The starting design was a 91-residue minibinder that laid its first and third helices against a DUF551 domain-containing protein from Acinetobacter. Every structure and outcome here reflects a computed view of the interface, not a laboratory measurement.

Target sequence: MMVNERNSFAAFLKTKGIVKIDWNSLGVITNVVREAGCSLGYNDLELMQEVWEAKTQAMPTWISVKDEEPPADTMVLICWSESPDIQPEIDYMTCDEDLNHFWANYDNDPPSHWMYFHKVPKESGAEQ

Starting binder sequence: SEEEEYELLKMLFIKLLERQIQRLEQRLARFELSEEVKEKIEELIEILERIINNEVGNMSAEEIFEYFEMLIDRQKSIRREVNAEAAAARQ

This is the structural model for those sequences.
Amino acid sequence: MMVNERNSFAAFLKTKGIVKIDWNSLGVITNVVREAGCSLGYNDLELMQEVWEAKTQAMPTWISVKDEEPPADTMVLICWSESPDIQPEIDYMTCDEDLNHFWANYDNDPPSHWMYFHKVPKESGAEQ
Amino acid sequence: SEEEEYELLKMLFIKLLERQIQRLEQRLARFELSEEVKEKIEELIEILERIINNEVGNMSAEEIFEYFEMLIDRQKSIRREVNAEAAAARQ
Repeated sequence: MMVNERNSFAAFLKTKGIVKIDWNSLGVITNVVREAGCSLGYNDLELMQEVWEAKTQAMPTWISVKDEEPPADTMVLICWSESPDIQPEIDYMTCDEDLNHFWANYDNDPPSHWMYFHKVPKESGAEQ
Repeated sequence: SEEEEYELLKMLFIKLLERQIQRLEQRLARFELSEEVKEKIEELIEILERIINNEVGNMSAEEIFEYFEMLIDRQKSIRREVNAEAAAARQ
């Protein structure tokens, strides 16, 4: 479980009577401090962690272009953090002959964030 | 749902193509281009307009990505030719 996921999970667990929780580097819970009356055991917390991780991995997140550029020639969702009233659009980052990367549509007003289409079908015959 | 995501993909693909047409039209207006290159740009614009107006509603996701690959290939070819003509004109 990623460090930022641990912080949000710990905050949720505080609402359930868990004062403190610690993990090792493998993501295994190593310490738990409970309020009086809290009955959650290690097995309960490990199951809650599995559900939390599955929920978090199913939720797409915006990726900052400063942290990671999108793969080249790939349709991605884009947005501008300084202009939250602009609806997300699609663009793609491409390269010139010198392998310099630029946004195909928005090279003069580059987006701040991008996101994969994680839930869009890509296969032929994927009709439901 | 998958159906809602698919309809969103089609709508966003239309917006992508509309933006690409605007960029191609700006390229025609900004550069003095050979007739051969102008015709390639105009042909691509016509293809994209046809896709937007007549075809996206019936495309599968696979077809959308196939048209996207065609768009990329044509844009890279056109950009290479525009750059070569601009460099030749400066000499």

On binder helix 1, L9, L12 and L16 covered a nonpolar target surface formed by M75, I90, Y92, F117 and V120, while R19, Q20 and R23 reached the target loop from N105 to D107. On helix 3, F65, F68 and I72 gathered around target D73, M75 and Y92. Farther along, binder K76 and R80 formed salt bridges with target D73 and E97, and binder R79 rested on target F102.

Round 1 tried R19Y+F68Y, and the complex was predicted to form far less readily. Binder R19 had bonded to target E89 and Y106, and binder F68 had nestled among target D73, T74, M75 and Y92. The variant could not be placed reliably, and neither mutation could be blamed alone.

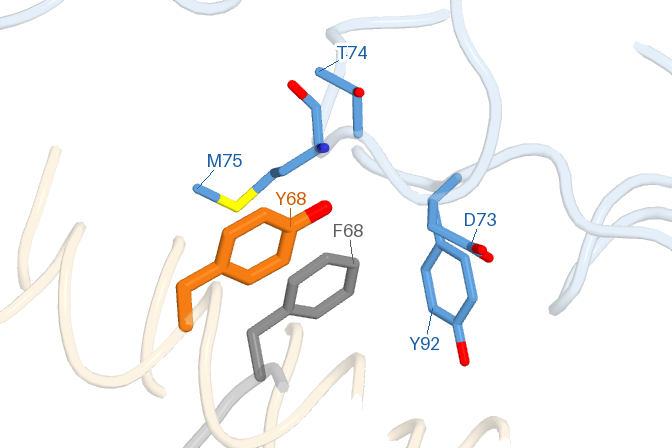
F68Y beside target D73, T74, M75 and Y92, with the old side chain gray, the new one orange and target residues blue. Dashes in these pictures mark polar contacts in a single prediction; the description keeps to bonds found in a majority of the models.

In round 2, the F68R variant was a far worse predicted binder than the starting design. Again no dependable binding arrangement emerged. Together with round 1, this suggested that the niche by target M75 and Y92 suited a plain aromatic ring and accommodated polar groups poorly.

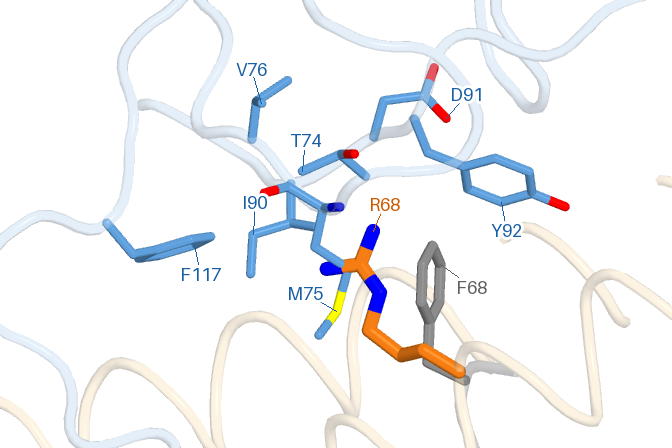
F68R, laid onto the earlier design's pose, near target T74, M75, I90 and Y92.

In round 3, R23L+I72V made predicted binding stronger. Binder position 23 traded a salt bridge with target D107 for packing against target N105, while the smaller V72 still met target D73 and Y92. Binder Q20 stopped packing against target Y92. The two contributions could not be separated, and both mutations entered the working design, the base for subsequent rounds.

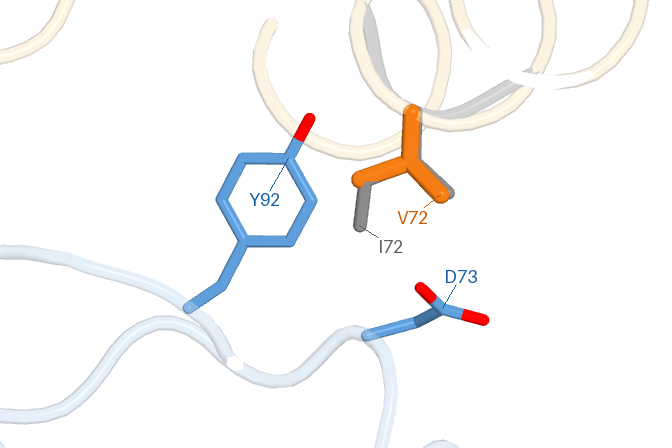
I72V beside target D73 and Y92, with the old binder laid onto the new pose.

Upon R19K+R79E in round 4, the modelled complex formed less readily. Binder K19 leaned on target N105 as arginine had, but E79 gave up a hydrogen bond to target T94 and contact with target F102. Although binder F65 gained target F117, the pair was dropped.

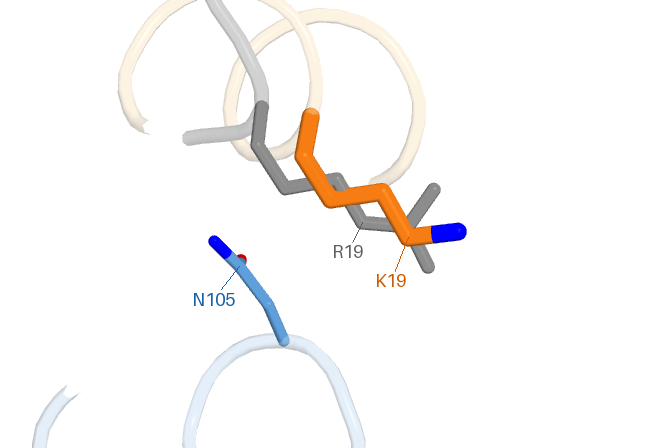
R19K next to target N105.

In round 5, the A61M variant was predicted to bind about as well as the working design and was not kept. The alanine, on helix 3, had no lasting target contact, and methionine only grazed target V120, probably too lightly to matter.

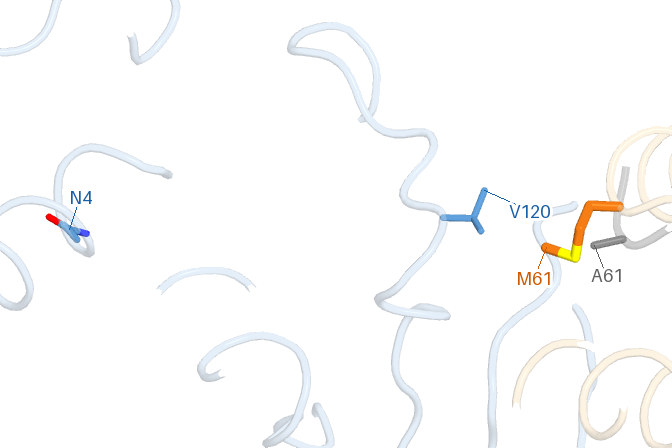
A61M with target N4 and V120.

In round 6, F65H made little difference to predicted binding. Phenylalanine had lain against target M75, whereas the more polar histidine found no steady partner. That contact therefore appeared dispensable, though F65 stayed in the working design.

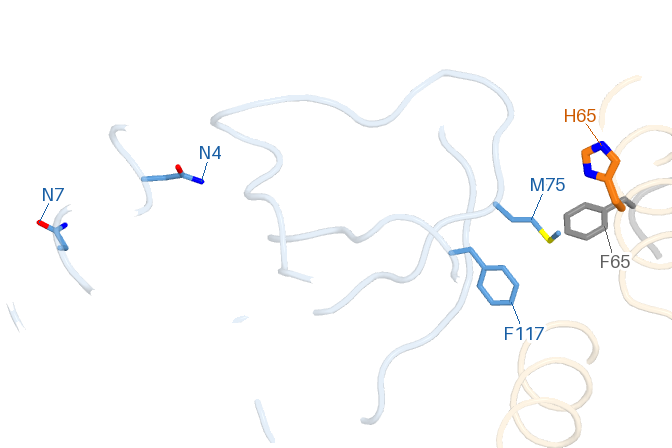
F65H among target N4, N7, M75 and F117.

With Q75I in round 7, the complex was expected to form less readily, and glutamine was retained. Both side chains merely brushed target Y92 from helix 3, so the contacts did not explain the decline.

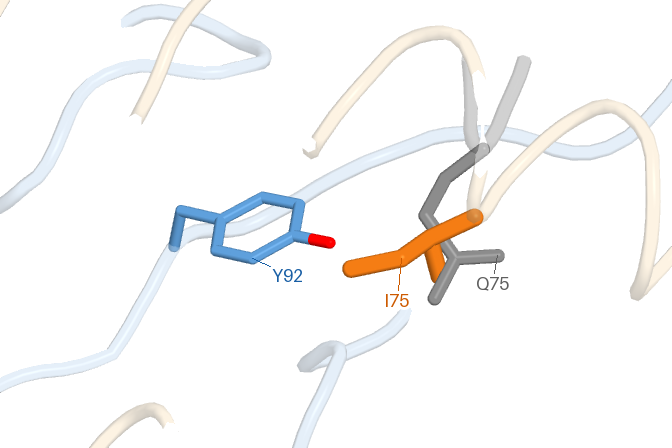
Q75I beside target Y92.

In round 8, the L9F variant was a better predicted binder than the working design. Leucine had by then rested only on target F117, while phenylalanine spanned target M75, I90, F117 and V120. Binder F65 also gained target V120. The larger ring probably covered this hydrophobic patch more fully, and L9F was carried forward.

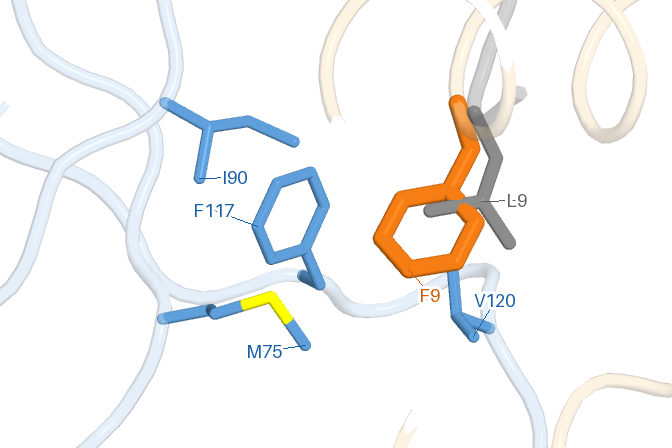
L9F with target M75, I90, F117 and V120.

In round 9, R19K alone left predicted binding about the same. Either long, positive side chain could lie along target N105, and binder F65 lost its contact with target V120 at no evident cost. The working design kept arginine.

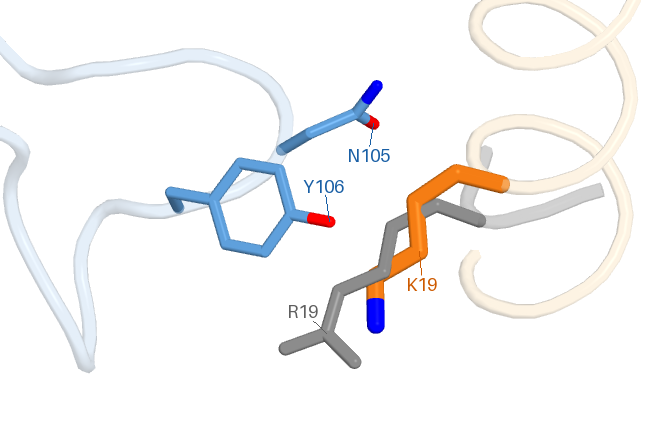
R19K near target N105 and Y106.

Upon L16A+E62R in round 10, the modelled complex formed about as readily as before. Binder A16 lost target M75 and Y92 but kept I90 and a backbone hydrogen bond to N105. Binder position 62, previously unengaged, gained a salt bridge with target E127, and binder R19 bonded to the backbone of target N105. These gains may have offset the lost packing, but neither mutation was tested alone or adopted.

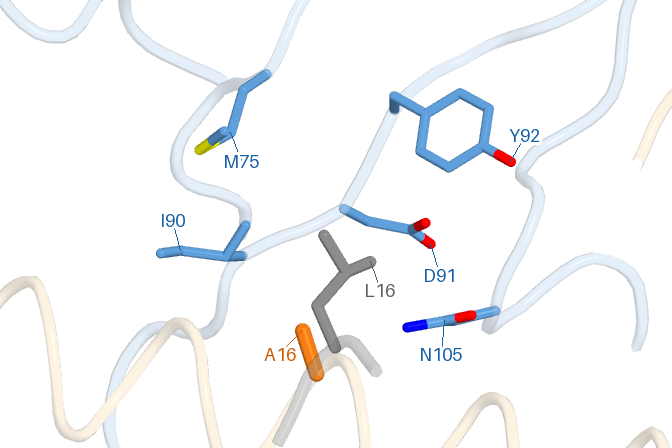
L16A facing target M75, I90, Y92 and N105.

In round 11, the L12F+L71M variant was a worse predicted binder and was set aside. Binder F12 reached beyond target I90 to L77 and E89, and binder M71 pressed on target Y92, which leucine had only skimmed. Meanwhile binder L16 exchanged target M75 and Y92 for D91. One or both substitutions may have disturbed the neighboring packing.

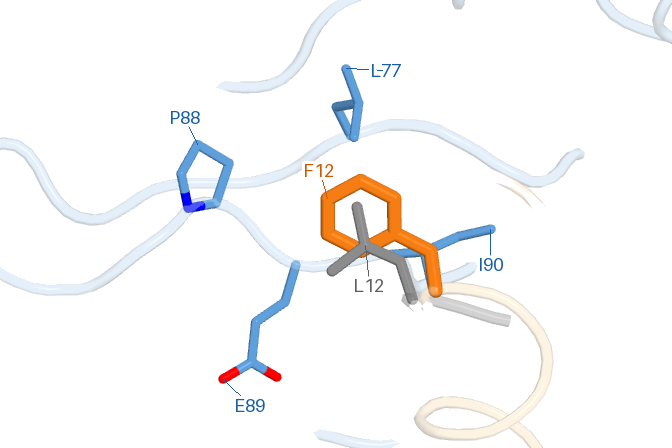
L12F against target L77, P88, E89 and I90.

In round 12, F65Q+K76A left predicted binding essentially unchanged and was not adopted. Binder Q65 lost target V120 and scarcely reached M75, while binder A76 gave up the salt bridge with target D73. Elsewhere, binder R19 gained a hydrogen bond to target Y106, and binder L16 and Q20 lost packing on target Y92 and N105, respectively. Neither replaced side chain seemed essential.

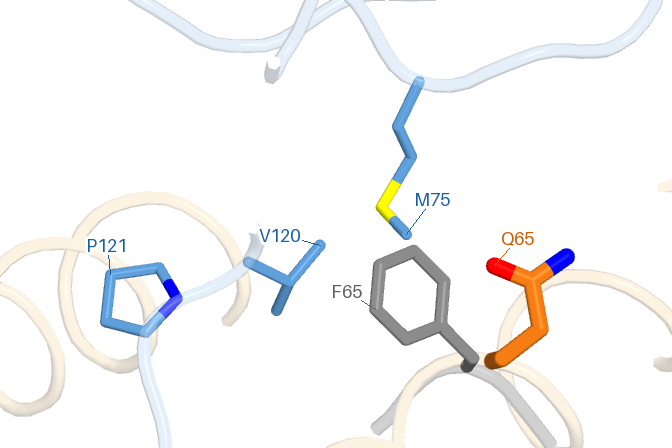
F65Q near target M75, V120 and P121.

With R79E alone in round 13, the complex was predicted to form less readily, so arginine stayed. As in round 4, the hydrogen bond to target T94 and the packing against target F102 disappeared. The shorter, negative glutamate apparently could replace neither, which could also account for that earlier result.

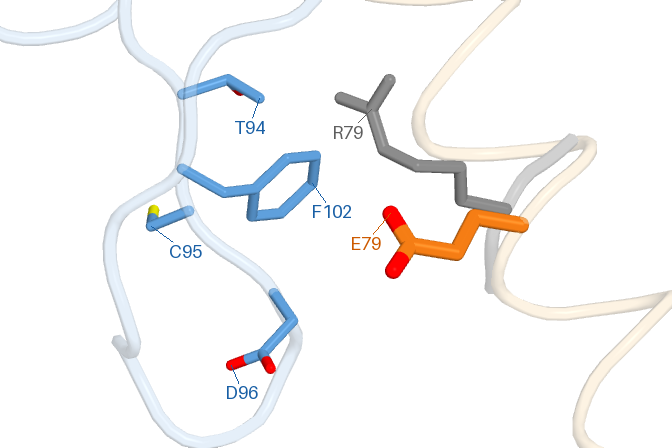
R79E with target T94, C95, D96 and F102.

In round 14, the L71R variant was a far worse predicted binder and was discarded. Arginine lost only a glancing contact with target Y92, but binder Q20 also lost its hydrogen bond and packing with target N105, even as binder R19, F65 and Q75 gained contacts. The direct loss seemed too small to explain the result; the new side chain may have shifted how the helices sat.

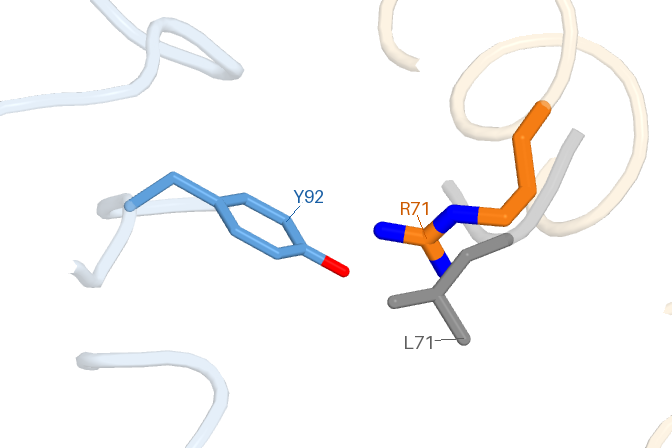
L71R beside target Y92.

In round 15, L16I made predicted binding far weaker and was rejected. Isoleucine kept target M75 and I90 but lost Y92 and the backbone hydrogen bond to N105. Binder F9 and Q20 also lost packing on target I90 and N105, respectively. Since alanine had been tolerated without reaching target Y92, albeit alongside E62R, the likelier problem was that branching near the backbone unsettled the helix against target N105.

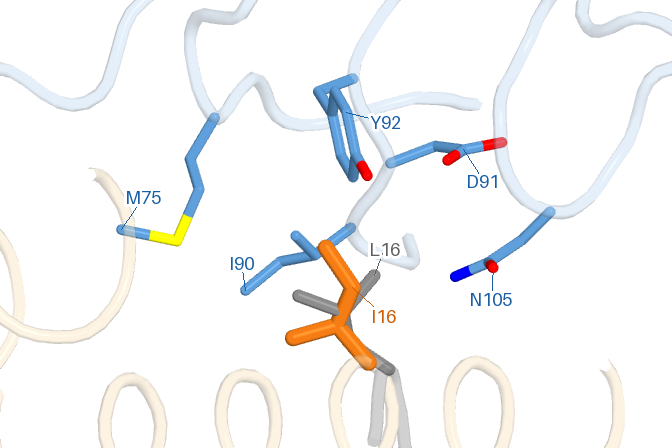
L16I among target M75, I90, Y92 and N105.

Upon L16F in round 16, the modelled complex formed more readily. Phenylalanine released target M75, kept I90 and Y92, and added packing on D91 and N105. The backbone hydrogen bond survived, and binder R19 gained one to the backbone of target N105. The flat ring plausibly bridged the target's strand and loop, and L16F joined the working design.

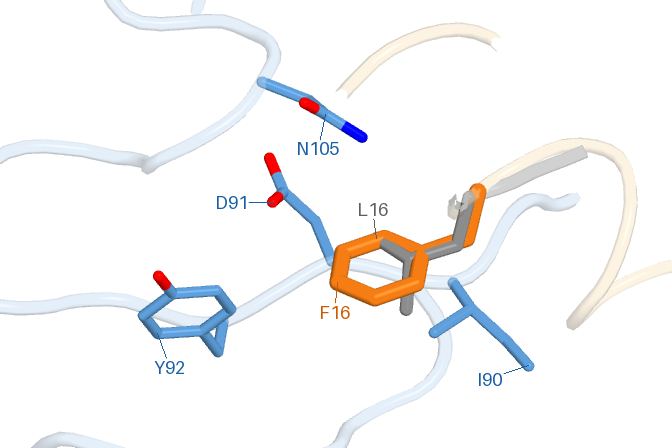
L16F with target I90, D91, Y92 and N105, the old binder laid onto the new pose.

In round 17, the K76R variant was about as good a predicted binder as the working design. Both positive side chains formed the salt bridge with target D73, consistent with a conservative exchange, and lysine remained.

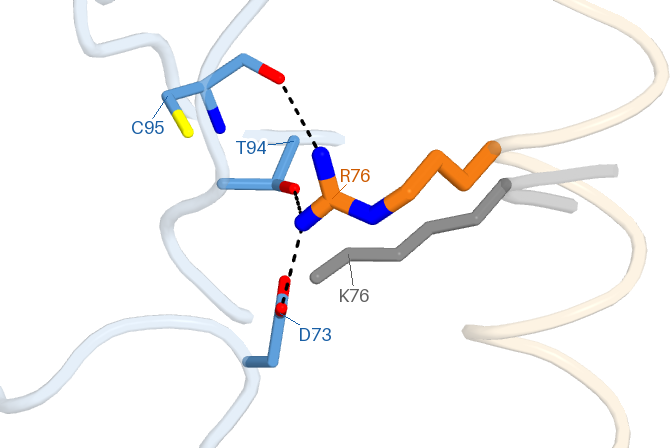
K76R near target D73, T94 and C95.

In round 18, F16L+L23I made predicted binding weaker. Binder L16 regained target M75 but lost D91 and N105, including the backbone hydrogen bond, while binder I23 still touched target N105. Binder R19 and Q20 loosened their hold on target N105 and found other polar partners. The decline agreed with round 16, although L23I may have contributed.

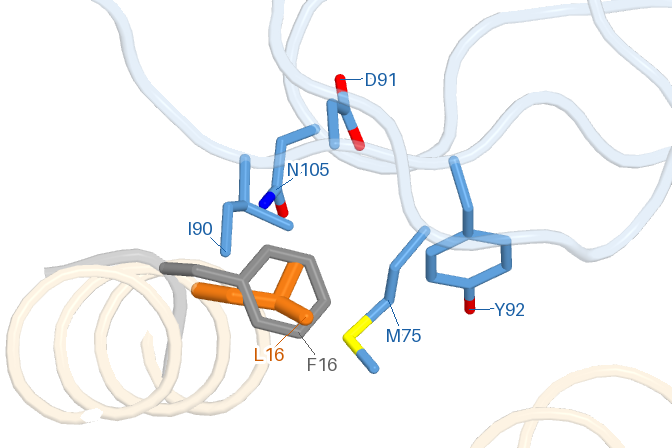
F16L beside target M75, I90, D91, Y92 and N105.

The best design overall was that of round 16, carrying L9F+L16F+R23L+I72V. It was predicted to bind far better than the starting design, with a confidently modelled interface.

Final binder sequence: SEEEEYELFKMLFIKFLERQIQLLEQRLARFELSEEVKEKIEELIEILERIINNEVGNMSAEEIFEYFEMLVDRQKSIRREVNAEAAAARQ

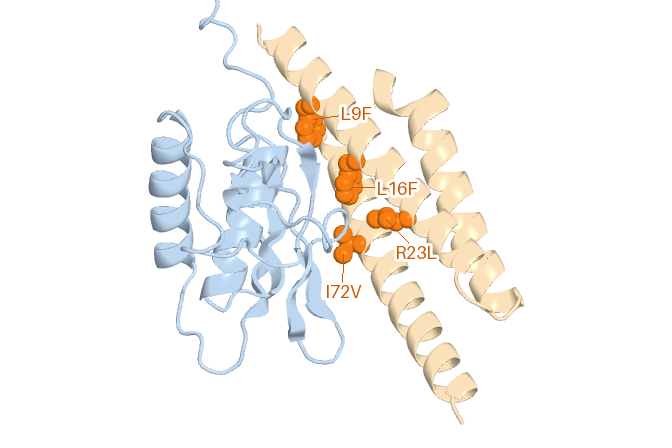
The whole final complex, with the target pale blue, the binder pale orange and side chains that differ from the start as orange spheres.

For this target, the predictions favored phenylalanine at three binder positions: 9 over target M75, I90 and F117; 16 across target I90, D91, Y92 and N105; and 68 against target D73, T74, M75 and Y92. Binder Y6, L12 and F13 extended this surface, and the aliphatic L23 and V72 were favored as a pair. The preferred polar anchors were hydrogen bonds from binder positions 16, 19 and 20 to target N105, and an arginine at binder position 79 reaching target T94 and F102. Binder positions 61, 65 and 76 tolerated the substitutions tried, and position 19 accepted lysine. The predictions argued against arginine at binder position 68 or 71, isoleucine at 16 or 75, glutamate at 79, and the pairs R19Y+F68Y and L12F+L71M.